# Substitutions in a nanobody against a bacterial response regulatory domain

The target is a bacterial response regulatory domain-containing protein.

Target sequence: MRLLLIEDNARLGSLVRDGLIPQGFAVDWVETVEDAELAMKVATYDLLLVDLGLPDGDGLDIVRRSRRDKNATPILVLTARGGLDDRVTGLDAGADDYLVKPFQIPELAARCRALLRRPGASLGTQLAAGKGRAAERNRKVS

Starting nanobody, numbered sequentially along the chain: QVQLVETGGGLVQPGGSLRLSCTASGFSISGRLMTWYRQAPGKQRELVAVIAFAGGDSNYTDSVRGRFTISRDNTKNMVYLQMNSLKPEDTAVYYCNVRSSDSWGQGTQVTVSS

Computed backbone of the complex, before any changes:
């Protein structure tokens, strides 16, 4: 399972990467919006871990662009801000789950596994078992 | 302290080959996108190649695709750029970088001239 971690804090980034590798994940770690976009052009990921507070932009822009581009990859938002407005904004942008800092690696890993078990990865791109066409998704999801 | 040291540049005739090496220290390249950039005189620094860790996937700017190959040795903390079929327009200082880092090495000069 390939994860993209988008996190600019060096200590947290290395803690998450090093904590998830023993859990059986392969992790690429980038620190900016620009590098996240580059990574997604270079490789295909099974899950995105997105910190919102990035030095070159808002991590929610990554979420919004992914969904605008019809990318079904599950997205877990990592944030220091867990207020209702922040959670609503993240879910409205298309995030699949939200984890408030500080957190423990076992909790993060459990949420990653839960998101990777979901059929279709996101509601906008969910498809019935056995098929992967947008027309079939629209018929089933609606 | 993040340090990146590029070696392997030199003078080569058109059609020739060079292999650049990048030694990283102060951090592990495992889990990081590693890149090669180049900067020709009077031009902006441009991305040449990128390699991911998790699957080892790579990509290239169009002008070098099929001629250059980026690779990594994660146990030695090294990144390489094999450059084949070199052209005069490949003349530049080549830099390795760990994306989003302000830490740049001295680079290594590649000159393609007859």
């Amino acid at each position: 399972m390939r994860l993209l971690l988008i996190e600019d804090n060096a200590r947290l980034g290395s803690l998450v990467r090093d904590g998830l590798i023993p859990q059986g994940f392969a992790v690429d770690w980038v620190e900016t919006v620009e590098d996240a976009e580059l990574a997604m052009k270079v490789a295909t990921y099974d899950l995105l871990l997105v910190d919102l507070g990035l030095p070159d932009g808002d991590g929610l822009d990554i979420v919004r662009r992914s969904r605008r581009d019809k990318n079904a990859t599950p997205i877990l938002v990592l944030t220091a801000r867990g207020g209702l407005d922040d959670r609503v904004t993240g879910l409205d942008a298309g995030a699949d789950d939200y984890l408030v800092k500080p957190f423990q690696i076992p909790e993060l890993a459990a949420r990653c596994r839960a998101l990777l078990r979901r059929p279709g990865a996101s509601l906008g791109t969910q498809l019935a078992a056995g098929k992967g066409r947008a027309a079939e998704r629209n018929r089933k999801v609606s | 302290q993040v340090q990146l040291v590029e070696t392997g540049g030199g003078l080569v005739q058109p059609g020739g080959s060079l292999r650049l090496s990048c030694t990283a220290s102060g951090f592990s390249i495992s889990g990081r996108l590693m890149t090669w950039y180049r900067q020709a005189p009077g031009k902006q620094r441009e991305l040449v190649a990128v390699i991911a860790f998790a699957g080892g996937d790579s990509n290239y700017t169009d002008s070098v695709r099929g001629r250059f190959t980026i690779s990594r040795d994660n146990t030695k903390n090294m990144v390489y750029l094999q450059m084949n079929s070199l052209k005069p327009e490949d003349t530049a200082v080549y830099y390795c970088n760990v994306r989003s880092s302000d830490s740049w090495g001295q680079g290594t000069q590649v000159t393609v001239s007859s």

Every structure and every effect on binding described here is predicted by computation, not measured.

## Trial 1: Ala52 to Ile

Changing Ala52 to Ile in the binder's CDR2 reduces predicted binding. Alanine only grazes target Asp28, Val42, Ala43 and Tyr45, whereas isoleucine rests against Ala39 and Val42. Some contacts form elsewhere, but binder Leu33, Val50 and Ala54 each lose packing, which suggests that the extra bulk displaces its neighbours. The starting design remains the reference.

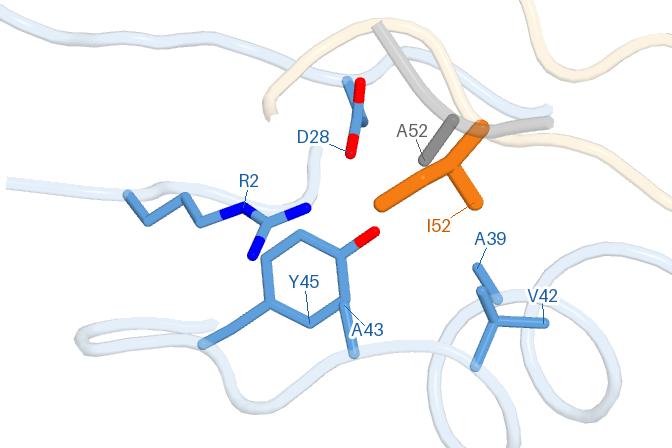
Ala52 to Ile, with the old side chain gray, the new one orange, and target residues including Asp28, Ala39 and Val42 blue. In every panel, a dashed line is a polar contact in that particular model; the text follows the consensus of the predictions, so the two can differ.

## Trial 2: Gly55 to Ile

Gly55 to Ile, also in CDR2, ranks far worse. The glycine sits just within reach of target Arg2, and the variant cannot be placed reliably. The loop may need a backbone shape that glycine adopts easily and a branched residue resists.

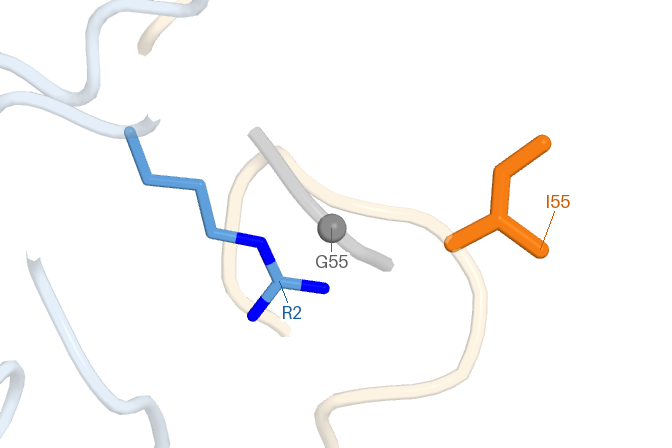
Gly55 to Ile near target Arg2, with the variant laid onto the reference pose.

## Trial 3: Ser100 to Val

In CDR3, Ser100 to Val brings a large predicted loss. Serine lies against target Glu31 and hydrogen-bonds to Asp35 through both backbone and side chain. The variant has no dependable pose, but a branched hydrocarbon is plausibly a poor replacement for a hydroxyl among these carboxylates.

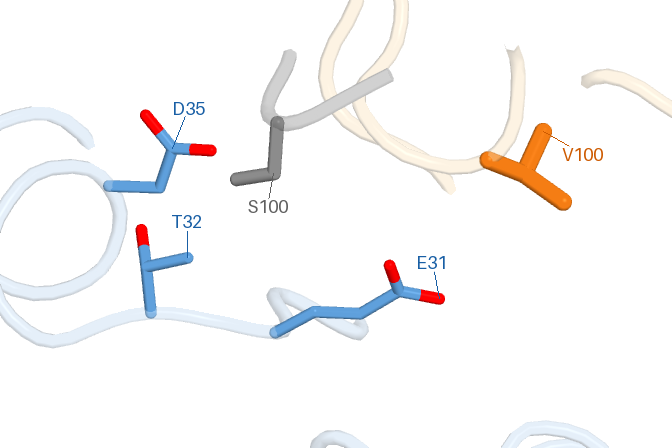
Ser100 to Val, overlaid on the reference pose, with target Glu31, Thr32 and Asp35.

## Trial 4: Arg32 to Lys

Predicted binding is much weaker with Arg32 to Lys in CDR1. Arginine leans on target Trp29 and forms a salt bridge with Glu31, while the lysine variant's placement is uncertain. Since the charge is conserved, the flat guanidinium group, which suits both aromatic rings and carboxylates, is probably what matters.

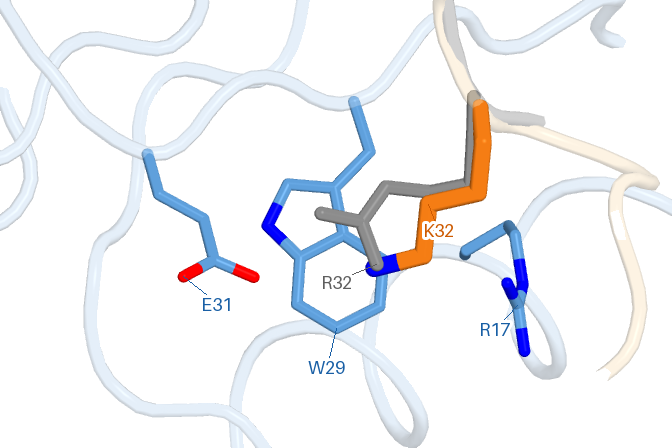
Arg32 to Lys beside target Arg17, Trp29 and Glu31.

## Trial 5: Ser28 to Tyr

Ser28 to Tyr in the binder's CDR1 ranks worse. Either side chain only brushes target Arg17, so the ring finds no new surface. The only contact change is an added backbone hydrogen bond between binder Ala54 and target Arg2, which does not explain the loss.

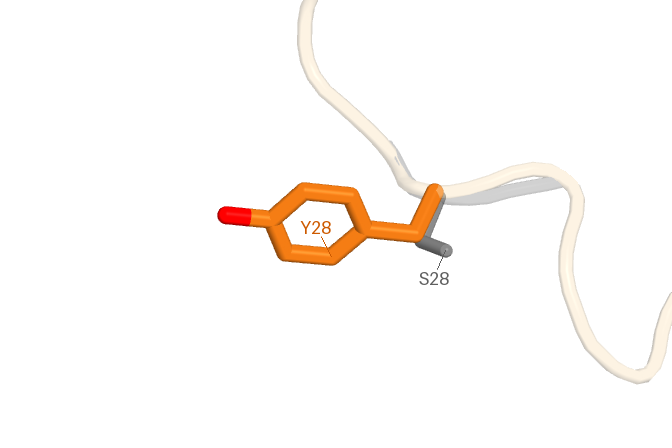
Ser28 to Tyr, with the old binder laid onto the new pose and no target residue close enough to draw.

## Trial 6: Gly31 to Ala

Substituting Gly31 to Ala in CDR1 weakens predicted binding. The main-chain hydrogen bond with target Trp29 survives, and the new methyl meets target Arg17 and Val27. However, binder Ser30 loses its backbone hydrogen bond to Arg17, so even a methyl may crowd this close approach of the two chains.

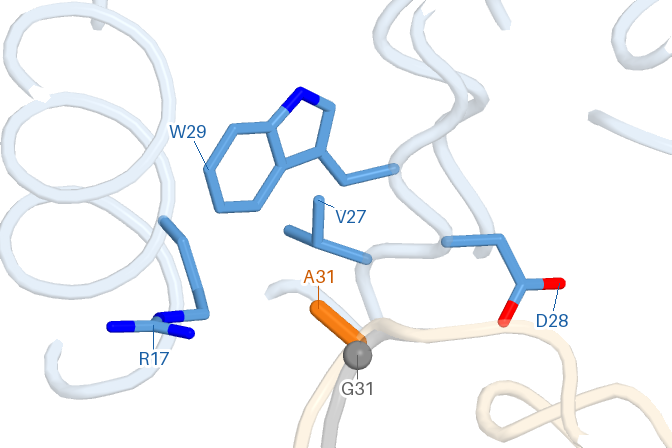
Gly31 to Ala with target Arg17, Val27, Asp28 and Trp29.

## Trial 7: Gly31 to Leu

Gly31 to Leu greatly reduces predicted binding. No trustworthy pose shows whether the backbone pairing with target Trp29 persists. Taken with alanine, the result suggests that the penalty here grows with side-chain size.

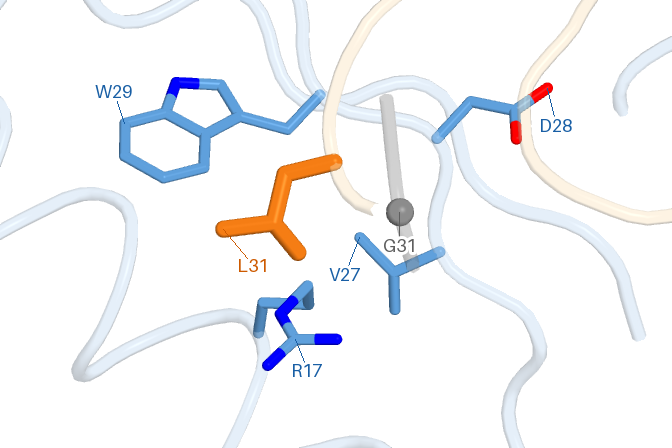
Gly31 to Leu with target Arg17, Val27, Asp28 and Trp29.

## Trial 8: Arg99 to Lys

With Arg99 to Lys in CDR3, predicted binding is improved. Arginine forms salt bridges with target Glu34 and Asp35 and touches Leu38. Lysine instead lies along target Glu31 and Thr32 and pairs its charge with Glu31.

Around it, binder Arg32 gains packing against target Glu31, Ser100 hydrogen-bonds to target Glu34, and Ala54 adds a backbone bond to target Arg2, while Leu33 leaves target Asp28. The slimmer cation may let the loops settle better on this acidic patch. This variant becomes the reference.

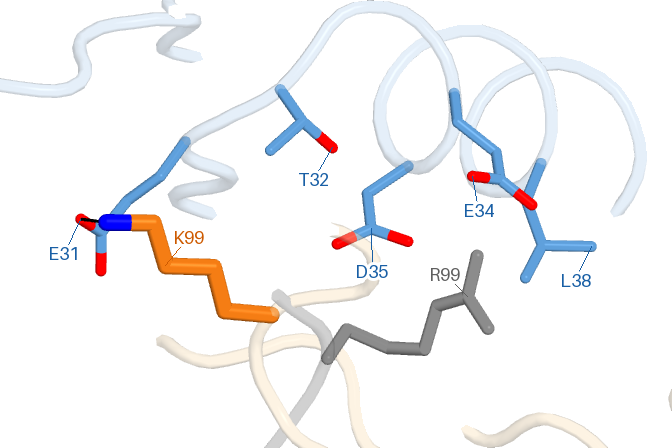
Arg99 to Lys among target Glu31, Thr32, Glu34, Asp35 and Leu38.

## Trial 9: Ala52 to Ile

On the Lys99 background, Ala52 to Ile gives a predicted loss. Isoleucine replaces alanine's glancing contacts with packing against target Asp28, Ala39 and Val42. Meanwhile binder Val50 comes away from target Leu38 and Val42, and Arg32 loses its hydrogen bond to the target's Trp29 backbone. Filling this space seems to cost more than it returns.

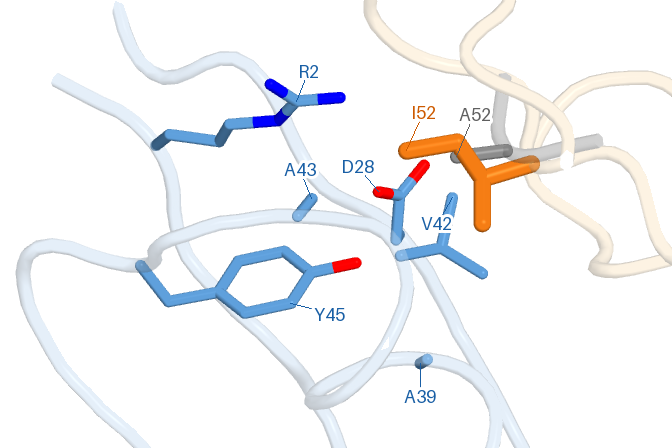
Ala52 to Ile with target residues including Asp28, Ala39 and Val42.

## Trial 10: Ser101 to Thr

Ser101 to Thr in CDR3 makes predicted binding stronger. Serine only skims target Thr32 and Pro55, whereas threonine sits against both and reaches Asp56. Its added methyl probably fills a small gap while keeping a hydroxyl in polar surroundings. Binder Ser100 gives up its side-chain hydrogen bond to target Asp35, so that particular bond appears dispensable. Thr101 joins Lys99 in the reference.

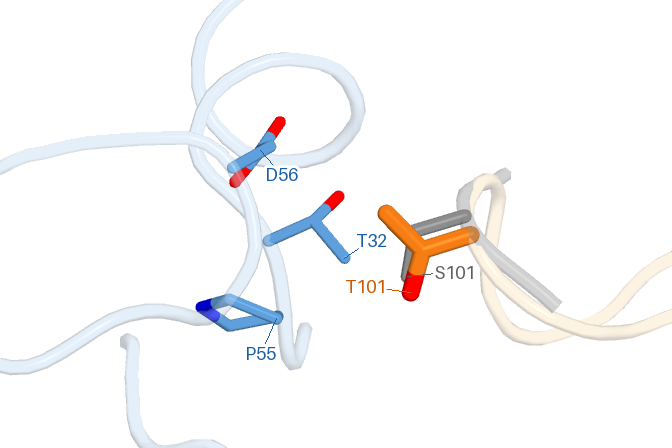
Ser101 to Thr beside target Thr32, Pro55 and Asp56.

## Trial 11: Lys99 to Arg

Reverting Lys99 to Arg, now alongside Thr101, ranks far worse. The side chain leaves target Glu31 and Thr32 and returns to Glu34, Asp35 and Leu38. Binder Arg32 loses its bond to the target's Trp29 backbone, and binder Leu33 and Leu47 lose contact with Asp35 and Leu38 respectively. Arginine's salt bridges apparently do not make up for a poorer fit around them.

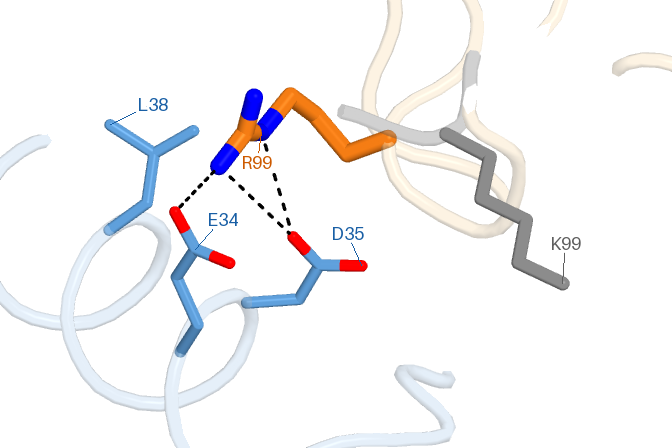
Lys99 to Arg with target Glu34, Asp35 and Leu38, the old binder laid onto the new pose.

## Trial 12: Ala52 to Ile

With both Lys99 and Thr101 present, Ala52 to Ile sharply reduces predicted binding. Isoleucine presses on target Asp28 and Val42, where alanine makes little contact, but binder Leu33 parts from target Asp35 and binder Asp57 from target Ala43. On each background, local packing comes at the expense of neighbouring contacts.

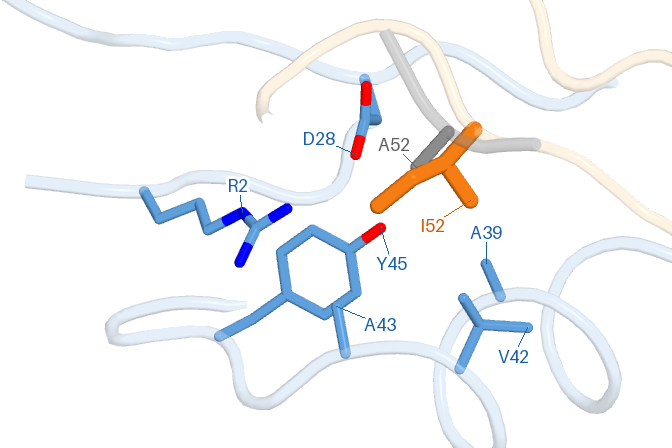
Ala52 to Ile with target residues including Asp28, Val42 and Ala43.

## Trial 13: Lys99 to Phe

A large predicted loss follows from Lys99 to Phe. The salt bridge to target Glu31 disappears, the ring settles on Asp35, Leu38 and Ala39, and the pose shifts. Binder Leu33 trades target Val30 and Asp35 for Asp28, and Leu47 loses target Leu38, although Ser100 regains its bond to Asp35. Lost charge and the ring's intrusion on the leucines' surface may both contribute.

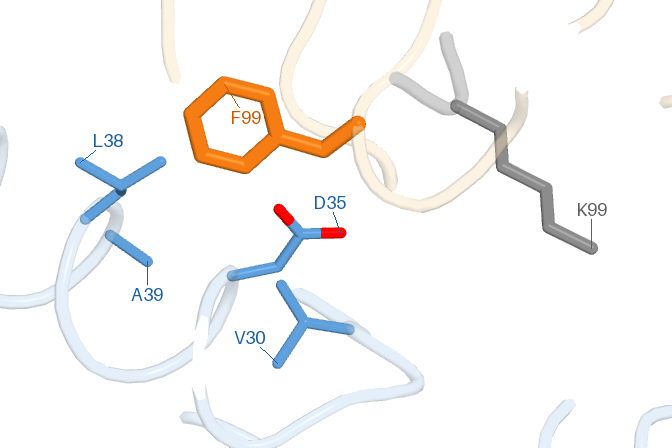
Lys99 to Phe with target Val30, Asp35, Leu38 and Ala39, the old binder laid onto the new pose.

## Trial 14: Ala52 to Arg

Ala52 to Arg leaves predicted binding far weaker. Alanine lightly touches target Arg2, Asp28 and Tyr45, and no reliable arrangement emerges for arginine. Although Asp28 offers an opposite charge, limited room is the simplest reading that also fits isoleucine.

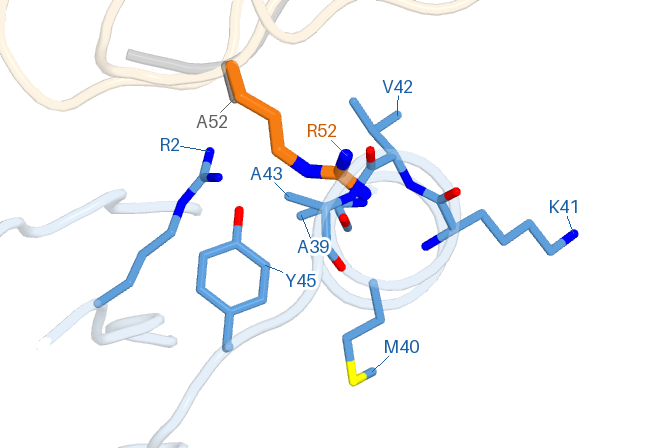
Ala52 to Arg, overlaid on the reference pose, with target residues including Arg2, Ala39, Val42 and Tyr45.

## Trial 15: Ser58 to Thr

Predicted binding is essentially unchanged by Ser58 to Thr in CDR2. Both residues merely graze target Val42. Contacts from binder Arg32 to the target's Trp29 backbone and from Leu33 to target Asp35 drop out without evident cost, a caution against blaming earlier losses on those alone. The reference keeps serine.

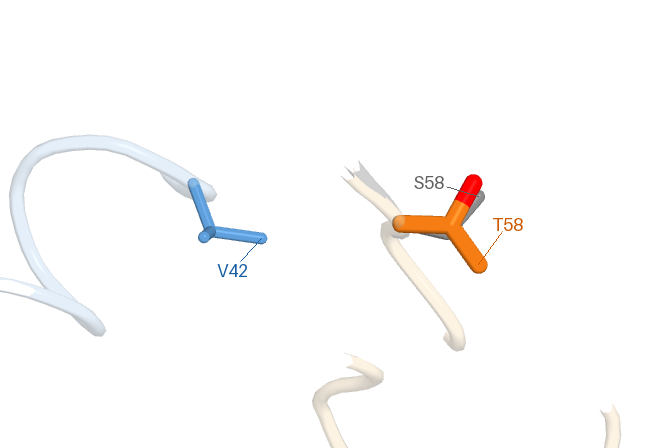
Ser58 to Thr near target Val42.

## Trial 16: Phe53 to Gly

Phe53 to Gly in CDR2 yields a predicted gain. Both residues make a backbone hydrogen bond to target Asp28, and the ring has no packing on the target to lose. The contacts therefore do not explain the gain, though glycine may let the loop adopt its bound shape with less strain. Gly53 is carried into the reference.

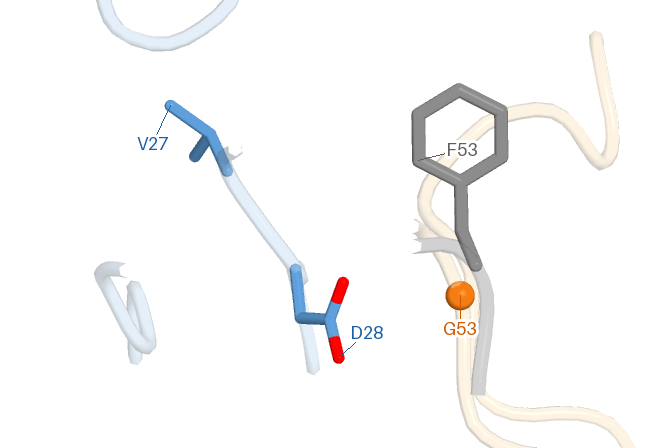
Phe53 to Gly beside target Val27 and Asp28.

## Trial 17: Leu33 to Tyr

In CDR1, Leu33 to Tyr ranks far worse. Leucine nestles among target Val30, Asp35, Leu38 and Ala39, and the tyrosine variant cannot be positioned with confidence. A rigid ring with a polar tip is probably too large for this mostly nonpolar site.

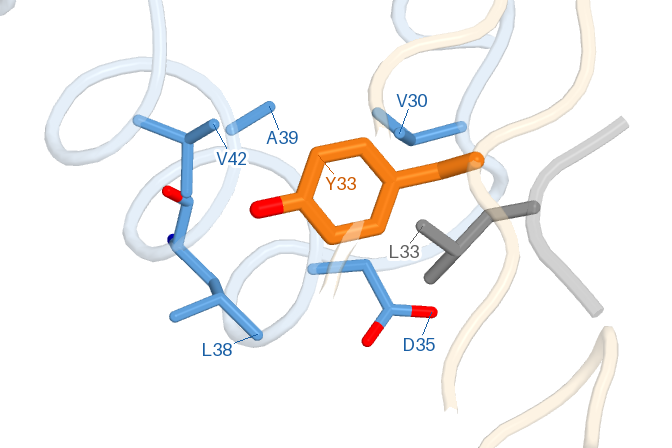
Leu33 to Tyr with target Val30, Asp35, Leu38, Ala39 and Val42.

## Trial 18: Leu33 to Phe

Leu33 to Phe greatly weakens predicted binding. Phenylalanine keeps target Val30, Leu38 and Ala39, exchanges Asp35 for Val42, and adds a main-chain bond with Trp29. Binder Ala54 and Asn59 gain contacts, but Arg32 loses its Trp29 backbone bond and its packing on Glu31, and binder Asp57 leaves Val42. Since both aromatics fare badly, size and shape seem more to blame than tyrosine's hydroxyl.

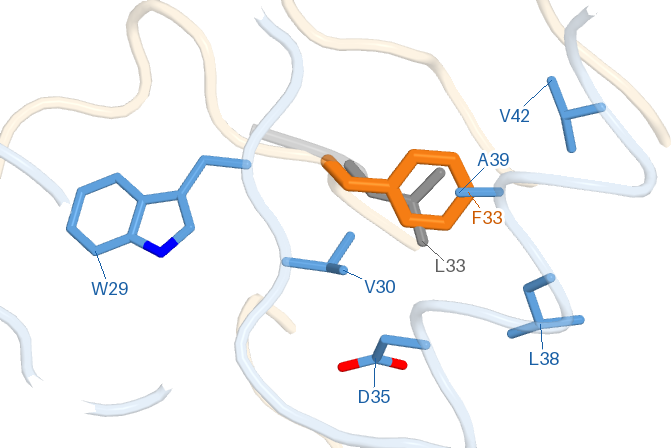
Leu33 to Phe with target Trp29, Val30, Asp35, Leu38, Ala39 and Val42.

## The final design and what the target favors

The best design combines Phe53 to Gly, Arg99 to Lys and Ser101 to Thr. Its predicted binding is much stronger than that of the starting nanobody, and its interface is modelled with confidence.

Final sequence: QVQLVETGGGLVQPGGSLRLSCTASGFSISGRLMTWYRQAPGKQRELVAVIAGAGGDSNYTDSVRGRFTISRDNTKNMVYLQMNSLKPEDTAVYYCNVKSTDSWGQGTQVTVSS

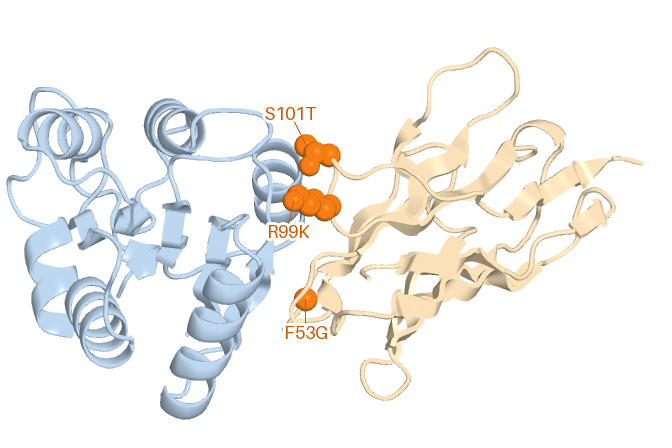
The final complex, with the target pale blue, the binder pale orange, and the side chains that differ from the start as orange spheres.

In CDR1, the predictions favor a close backbone approach, with binder Ser30 bonded to target Arg17 and a glycine at 31 paired with Trp29. Position 32 prefers arginine, spanning target Trp29 and Glu31. Leucine at 33, together with binder Leu47 and Val50, covers the nonpolar patch formed by target Val30, Leu38, Ala39 and Val42.

In CDR2, they favor small residues: alanine at 52 and glycine at 53 and 55. The backbone at 53 and 54 hydrogen-bonds to target Asp28, while binder Asp57 supplies a negative charge for target Arg2.

In CDR3, they favor lysine at 99 for target Glu31, a small polar serine at 100 for Thr32 and Asp35, and threonine at 101 against Thr32, Pro55 and Asp56.

The changes to avoid, by these predictions, are added bulk at binder positions 31, 52 and 55, aromatic rings at 28, 33 and 99, and valine at 100. Arginine and lysine should not be treated as interchangeable, since positions 32 and 99 have opposite preferences.